Point mutations in a nanobody against a YqcC-like protein

Target, the YqcC-like domain-containing protein of Thiopseudomonas alkaliphila: MSAEIRAQLASAFEELVIEMQALDWWTLPRPSLAALASEQPFAADTMAFNQWLRWVFVERLQALLDSPESALPTRCSIEPMAEYMHQHELEKVAALLAKLRLIDQLLTQE

Starting nanobody (VHH), numbered sequentially along the chain: EVQLVESGGGLVQPGGSLRLSCAASGFTSSSVVESWVRQAPGKGLEWVATIIDFFDWTDYVDSVKGRFTISRDNAKKSLYLQMNSLRAEDTAVYYCAAIEFSRGRRGRARDYRGQGTLVTVSS

This is the structural model for those sequences.
């Protein structure tokens, strides 16, 4: 069970990276700590959501895939946040959102 | 309807510890980001810590890193803040806060905050 989920996750992850490259999100700078610790929860962080995807989400997911002994998380619900943060450009990010939804589903155990 | 109810506040000496709890109910989405915020006397709200449904990823304001730990128990629908090595400047009303994200065009993000629990750090 876990090995099959890991294989599907690896495939979905590769497709997510392709979509991020197509959006020019792969070369984004790292988010600053000031932006993440702004005056309001998520207000300044919403301006850096694609940076969080590149430097936190992708890096953690890659580390999970590189380490077969790591336990899979049982919950992941990132797609709705991504949809909200990028609601002004939904057509542009549609393929990316689809890959995030697939990853959410693979990491969420019933 | 969403309800957030904090508990665990009180009076504690500098260097002491407290554990805050937040009972959460009424979310209709699985995409919820939970946080603790605080308000010191005469000051505005300050973000303290956040936990996200992605490896329970956490982050903290610099002033509490290494001393505070945010966690949650999804089965009990509870959020926690373990506060160690407390200082006088940690005195504040602590609020449990959440942002609920929904897919689609309406009701995409909704903010919630509880009534707060007072933490007083004094000798």
């Amino acid at each position: 069970m876990s090995a099959e989920i890991r294989a599907q996750l690896a495939s979905a992850f590769e497709e997510l990276v392709i979509e991020m490259q197509a959006l020019d999100w792969w070369t984004l700078p790292r988010p600053s700590l000031a932006a993440l610790a702004s005056e309001q929860p998520f207000a300044a962080d919403t301006m850096a959501f694609n940076q969080w995807l590149r430097w936190v989400f992708v890096e953690r997911l890659q580390a999970l895939l590189d380490s077969p002994e790591s336990a899979l998380p049982t919950r992941c619900s990132i797609e709705p946040m991504a949809e909200y943060m990028h609601q002004h450009e939904l057509e542009k990010v549609a393929a990316l959102l689809a890959k995030l939804r697939l990853i959410d589903q693979l990491l969420t155990q019933e | 309807e969403v309800q957030l109810v904090e508990s665990g506040g009180g009076l504690v000496q500098p260097g002491g510890s407290l554990r805050l709890s937040c009972a959460a109910s009424g979310f209709t989405s699985s995409s919820v980001v939970e946080s603790w915020v605080r308000q010191a006397p005469g000051k505005g709200l300050e973000w303290v810590a956040t936990i996200i449904d992605f490896f329970d990823w956490t982050d903290y304001v610099d002033s509490v890193k290494g001393r505070f730990t945010i966690s949650r128990d999804n089965a009990k629908k509870s959020l926690y803040l373990q506060m160690n090595s407390l200082r006088a400047e940690d005195t504040a009303v602590y609020y449990c806060a959440a942002i609920e994200f929904s897919r689609g065009r309406r009701g995409r993000a909704r903010d919630y905050r509880g009534q707060g629990t007072l933490v007083t750090v004094s000798s």

All structures were computed, and every binding outcome was inferred from them without experimental measurement.

Design 1. The starting nanobody served as the baseline for F101H, a mutation of the CDR3 phenylalanine that lay against target P80, M81 and Y84. The design was a far poorer predicted binder and was set aside. It could not be placed reliably on the target, so the histidine's contacts were unknown. Proline, methionine and tyrosine offer a largely nonpolar surface, which probably suited a phenyl ring better than the smaller, more polar imidazole.

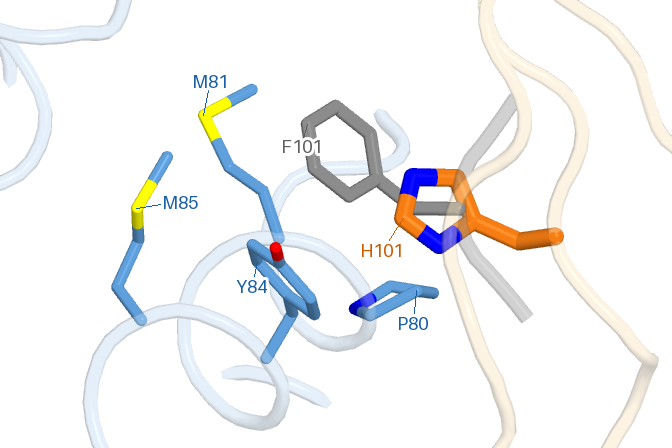
F101H, with the variant laid onto the earlier pose, showing the old side chain in gray, the new one in orange and target P80, M81, Y84 and M85 in blue. Only one of the repeated predictions is pictured each time, with dashes for its possible hydrogen bonds; some don't hold up in repeat predictions, and the text doesn't count them.

Design 2. D59Y replaced a CDR2 aspartate that only grazed target L36. The mutation was predicted to strengthen binding greatly, and this design became the baseline. The tyrosine rested against E39, Q40 and P41 in a target loop. Nearby, binder T50 gained contact with target P41 and binder I52 with target F42, while binder S31 added a hydrogen bond to target S77. Binder W47 and W57 lost their contacts with target A37 and W52, respectively. The broad ring probably covered loop surface that aspartate could not reach, and removing a negative charge near target E39 may also have helped.

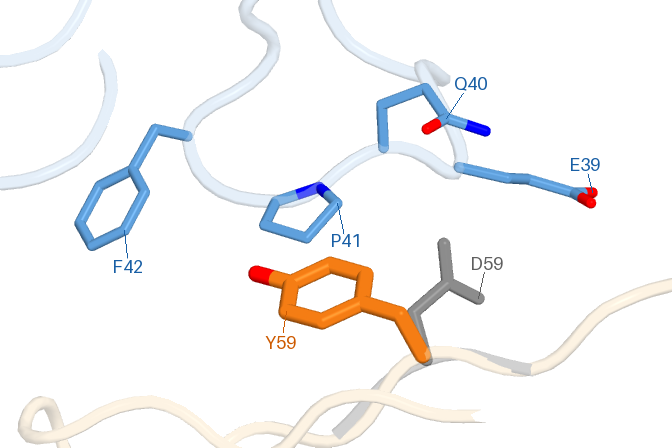
D59Y beside target E39, Q40, P41 and F42, with the old binder laid onto the new pose.

Design 3. S31D altered a CDR1 serine that hydrogen-bonded to both the backbone and side chain of target S77 and touched target P80. The design scored far below the baseline. Aspartate kept a hydrogen bond to S77 but lost the backbone bond and the P80 contact. Binder R103 also left P80, and backbone hydrogen bonds from binder S30 to target R75 and from binder G104 to target E83 disappeared. A carboxylate is costly to shield from water, and it may have been especially unwelcome near the acidic target helix bearing E79 and E83.

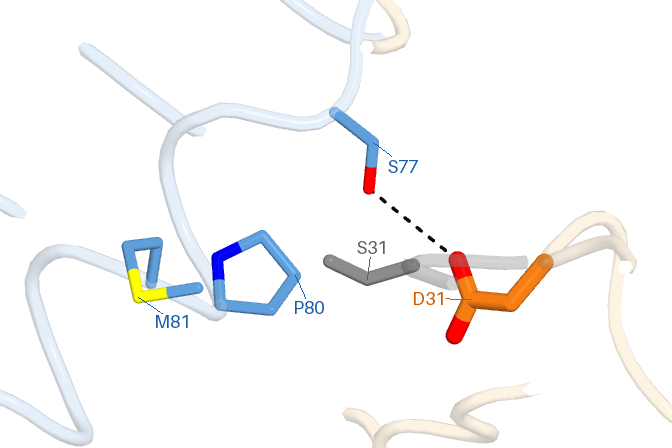
S31D with target S77, P80 and M81.

Design 4. In CDR2, F55L exchanged a phenylalanine that contacted target R60, L64 and P73. This mutation was predicted to weaken binding. Leucine still met R60 and P73 but no longer reached L64, and the neighboring binder residue F54 lost contact with target C76. Although hydrophobic, the smaller, branched side chain apparently matched the site less well than a flat phenyl ring.

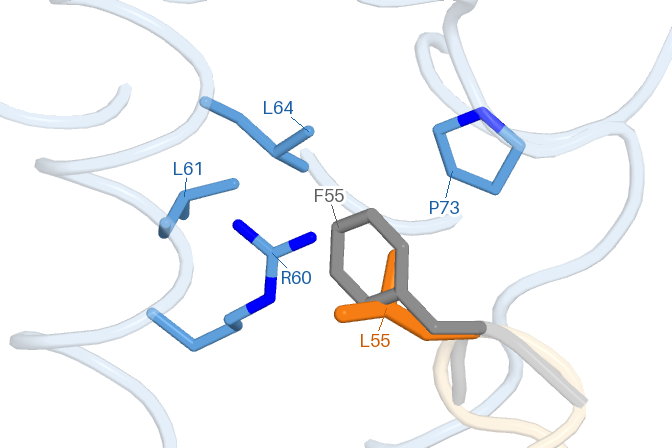
F55L among target R60, L61, L64 and P73.

Design 5. F54M changed the adjacent CDR2 phenylalanine, which was surrounded by target W52, F57, R60, L61, C76 and I78. The result was a much poorer predicted binder, for which no dependable binding arrangement emerged. This mostly hydrophobic pocket probably favored a rigid ring that could meet its aromatic walls, something the flexible methionine chain could not supply.

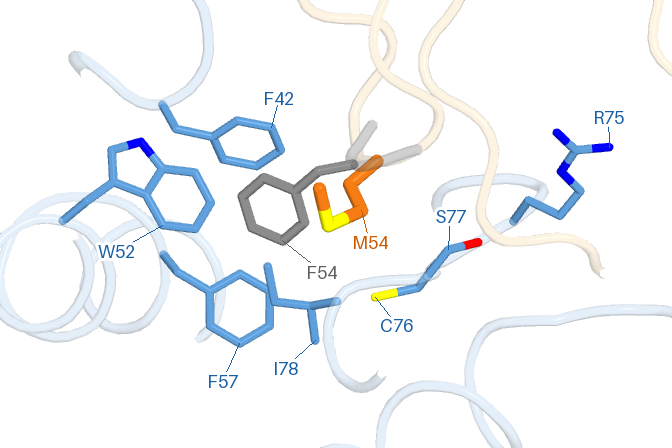
F54M with target F42, W52, F57 and the stretch from R75 to I78.

Design 6. Y59M put methionine in place of the CDR2 tyrosine lying along target E39, Q40 and P41. Binding was predicted to diminish sharply, and the position of the nanobody became uncertain. Methionine, like tyrosine, is uncharged, so the earlier gain at this position probably involved more than the removal of aspartate's charge. The shape of the tyrosine itself appeared to matter.

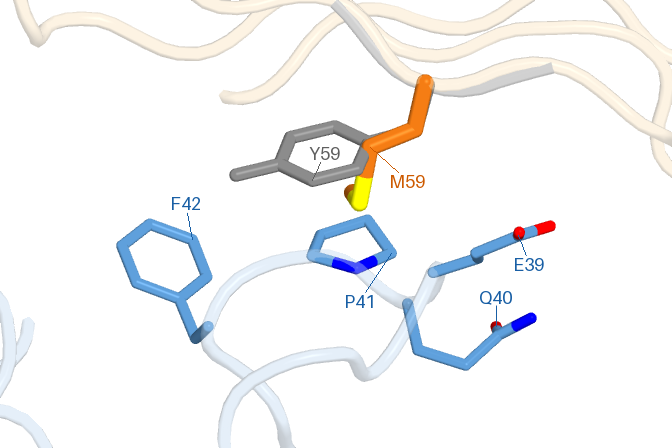
Y59M beside target E39, Q40, P41 and F42, with the variant laid onto the earlier pose.

Design 7. S31H replaced the CDR1 serine that hydrogen-bonded to target S77 and lay against target P80. The design scored above the baseline and took its place, carrying both D59Y and S31H forward. Histidine only brushed S77 and P80, and the serine's hydrogen bonds were gone. Elsewhere, binder D53 gained contact with target C76, binder R103 shifted its packing from target P80 to E83, and binder G107 formed a backbone hydrogen bond to target Q87. The backbone bond between binder S30 and target R75 was lost. The histidine's own contacts did not explain the gain, which may have come from these surrounding adjustments. The serine's bonds were evidently dispensable, making charge the likelier problem in S31D.

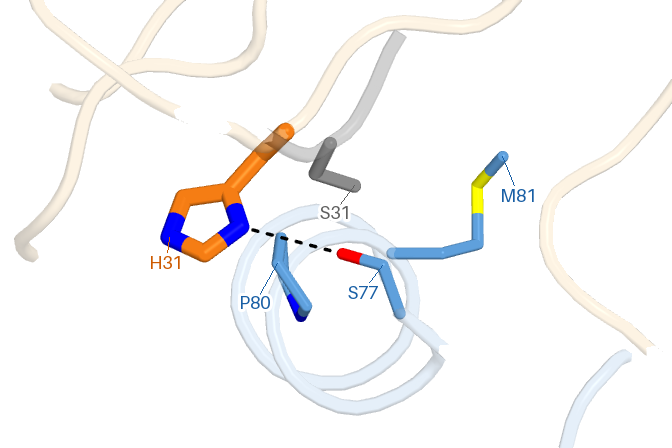
S31H with target S77, P80 and M81.

Design 8. Y59D restored the original aspartate in the new baseline, removing the tyrosine that contacted target E39, Q40 and P41. The reversion was predicted to weaken binding severely, and it yielded no trustworthy model of the complex. Binder H31 therefore did not compensate for the missing tyrosine, consistent with the ring acting as an anchor on this target loop.

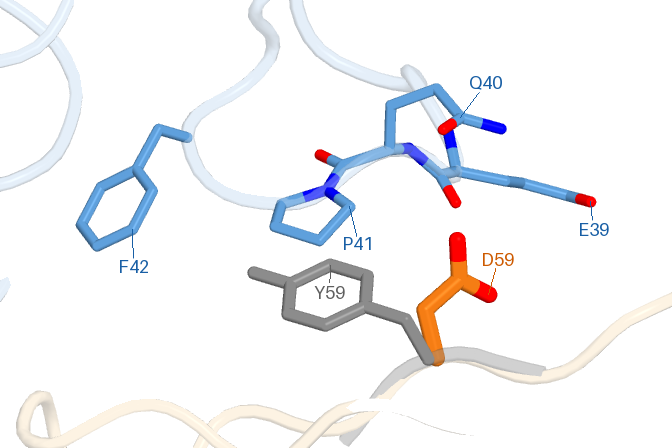
Y59D beside target E39, Q40, P41 and F42, with the variant laid onto the earlier pose.

Design 9. R103S shortened a CDR3 arginine that formed salt bridges with target E79 and E83, lay against E83 and sat near the like-charged target R101. The design was a far poorer predicted binder than the baseline. Serine made no consistent contact with the target. The long, positive side chain had spanned glutamates one helical turn apart, and that attraction probably outweighed any repulsion from target R101.

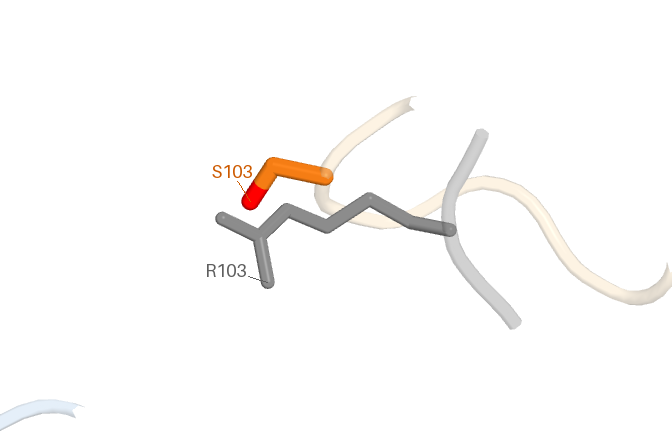
R103S, with the old binder laid onto the new pose and no target residue near enough to be drawn.

Design 10. F101W enlarged the CDR3 ring that rested on target P80, M81 and Y84. This design scored far below the baseline. Tryptophan retained only P80. Binder R103 also lost its packing and salt bridge with target E83, and binder F55 lost contact with target L61. The bulkier indole probably could not sit where phenylalanine had, and disturbed the neighboring loop residues. Together with F101H, this suggested a site sensitive to both size and polarity.

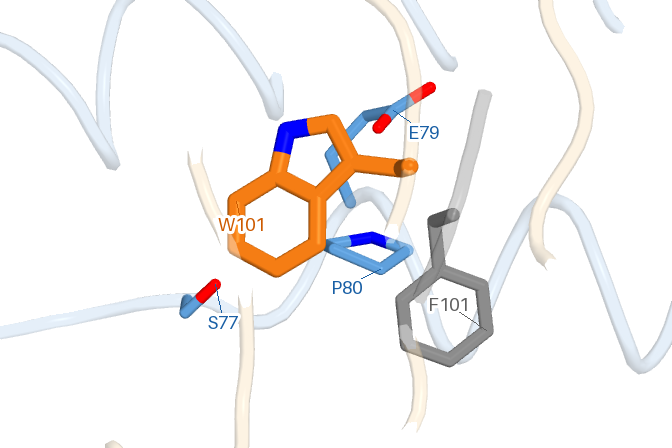
F101W near target S77, E79 and P80, with the old binder laid onto the new pose.

Design 11. F55W mutated the CDR2 phenylalanine that, in this baseline, touched target R60, L61, L64 and P73. It was predicted to diminish binding greatly. Tryptophan kept R60, L64 and P73, but neither it nor binder F54 reached L61, and framework residue N74 lost its hydrogen bond to target R75. The larger ring may have kept CDR2 from seating fully. With leucine also disfavored, phenylalanine appeared to be the closest fit of those tried.

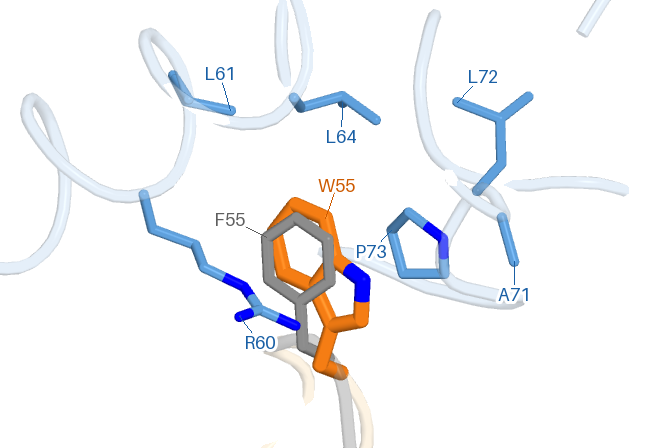
F55W among target R60, L61, L64, A71, L72 and P73.

Design 12. D53W replaced a CDR2 aspartate that ran alongside target R75, C76 and S77, with a salt bridge to R75 and a backbone-to-backbone hydrogen bond to S77. A much poorer predicted binder resulted. Tryptophan preserved the packing and the backbone bond, but the salt bridge was gone. Charge pairing thus seemed to be the aspartate's key contribution, and added bulk was no substitute.

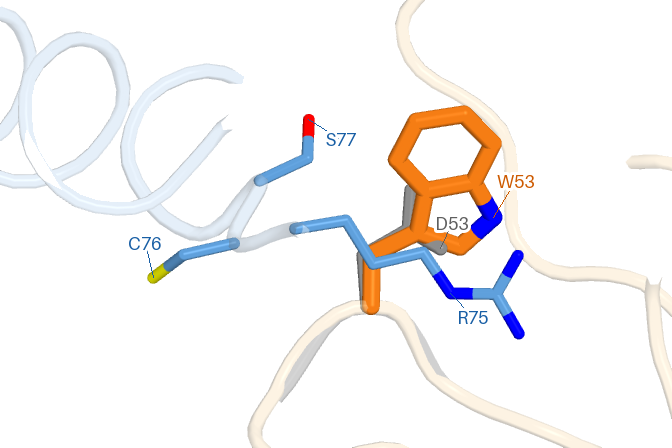
D53W alongside target R75, C76 and S77.

Design 13. R106Q neutralized a CDR3 arginine that made only glancing contact with target Q87. The design scored below the baseline. Glutamine had no stable target contact, while in CDR2, D53 parted from target C76 and F54 from target L61. The local contacts offered no clear explanation, although the arginine might have supplied longer-range attraction to the target's acidic helix.

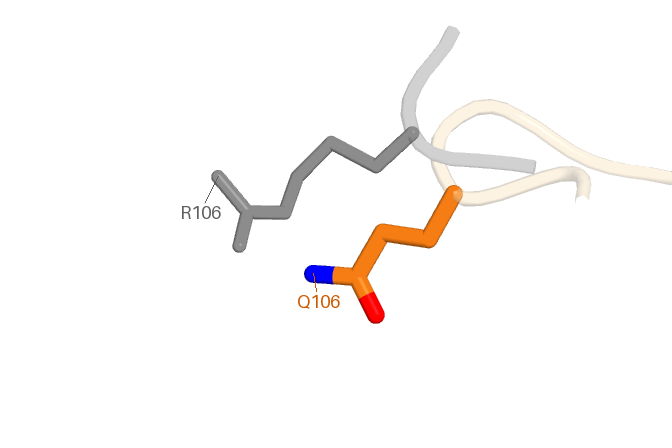
R106Q, with no target residue near enough to be drawn.

Design 14. F54L substituted leucine for the CDR2 phenylalanine enclosed by target W52, F57, R60, L61 and I78. The mutation was predicted to weaken binding greatly, and the modelled complex was too uncertain to assign new contacts. As with methionine, hydrophobicity alone seemed insufficient for a pocket that probably needed the volume and flat face of the ring.

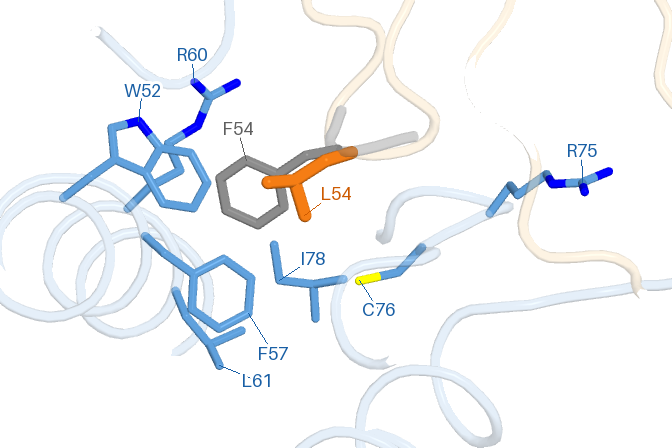
F54L with target W52, F57, R60, L61, R75, C76 and I78.

Design 15. R103L placed leucine at the CDR3 position where arginine paired with target E79 and E83. The design scored far below the baseline. Leucine found no lasting target contact, and packing was also lost between binder F55 and target L61 and between framework R72 and target R75. Neither a small polar residue nor a hydrophobic one had stood in for arginine, which pointed to a need for positive charge at long reach.

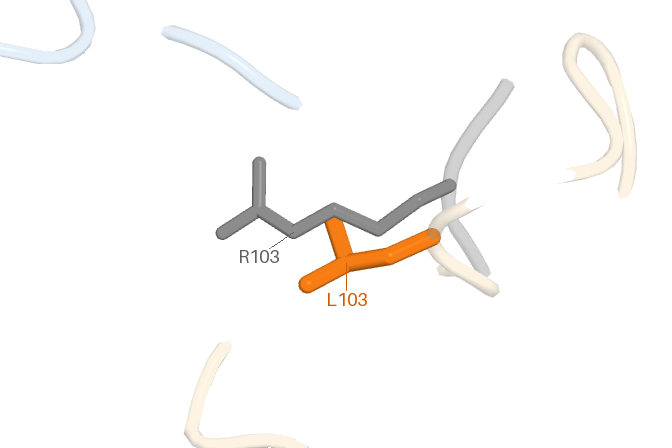
R103L, with the old binder laid onto the new pose and no target residue within drawing range.

Design 16. V33Y enlarged a CDR1 valine that scarcely reached target M81. The design was a poorer predicted binder than the baseline. Tyrosine packed against target F42 and M81 and hydrogen-bonded to the backbone of target S77. However, binder R103 lost its salt bridge to target E79 and its packing against target E83, and binder F55 left target L61. Accommodating the ring probably cost more at these established sites than its new contacts returned.

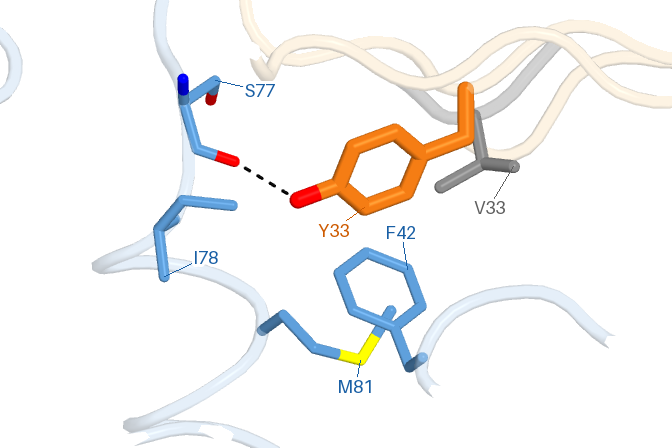
V33Y with target F42, S77, I78 and M81.

The best design overall was design 7, which carried D59Y and S31H. It was a far better predicted binder than the starting nanobody, and its interface was modelled with confidence.

Final sequence: EVQLVESGGGLVQPGGSLRLSCAASGFTSSHVVESWVRQAPGKGLEWVATIIDFFDWTYYVDSVKGRFTISRDNAKKSLYLQMNSLRAEDTAVYYCAAIEFSRGRRGRARDYRGQGTLVTVSS

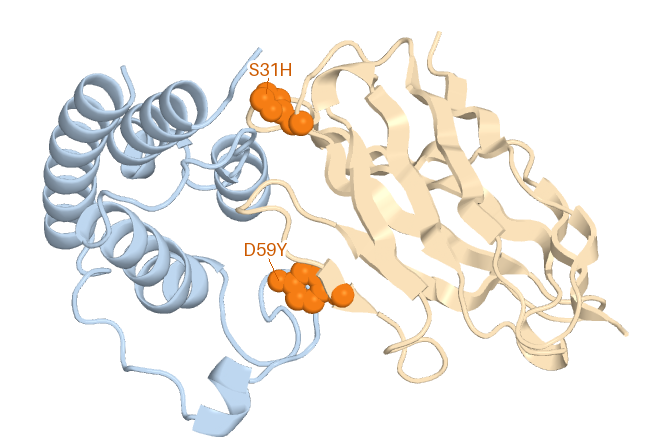
The whole final complex, with the target in pale blue, the binder in pale orange and the side chains introduced by S31H and D59Y as orange spheres.

The predictions favored a binder with closely fitted aromatic residues in CDR2 and CDR3. Phenylalanine was preferred at binder position 54 for the pocket around target W52, F57 and I78, at position 55 for target R60, L61, L64 and P73, and at position 101 for target P80, M81 and Y84. Tyrosine at position 59, against the target loop from E39 to P41, gave the largest predicted gain. Complementary charges accompanied these rings, with binder D53 facing target R75 and binder R103 spanning target E79 and E83. Histidine at binder position 31 and arginine at 106 were also favored, for less evident reasons.

The predictions argued against replacing the phenylalanines or Y59 with smaller or nonaromatic side chains, enlarging binder F55 or F101 to tryptophan, removing the charge of binder D53 or R103, and placing aspartate at position 31 or 59. They also favored valine over tyrosine at binder position 33, where additional contacts came with the loss of existing ones.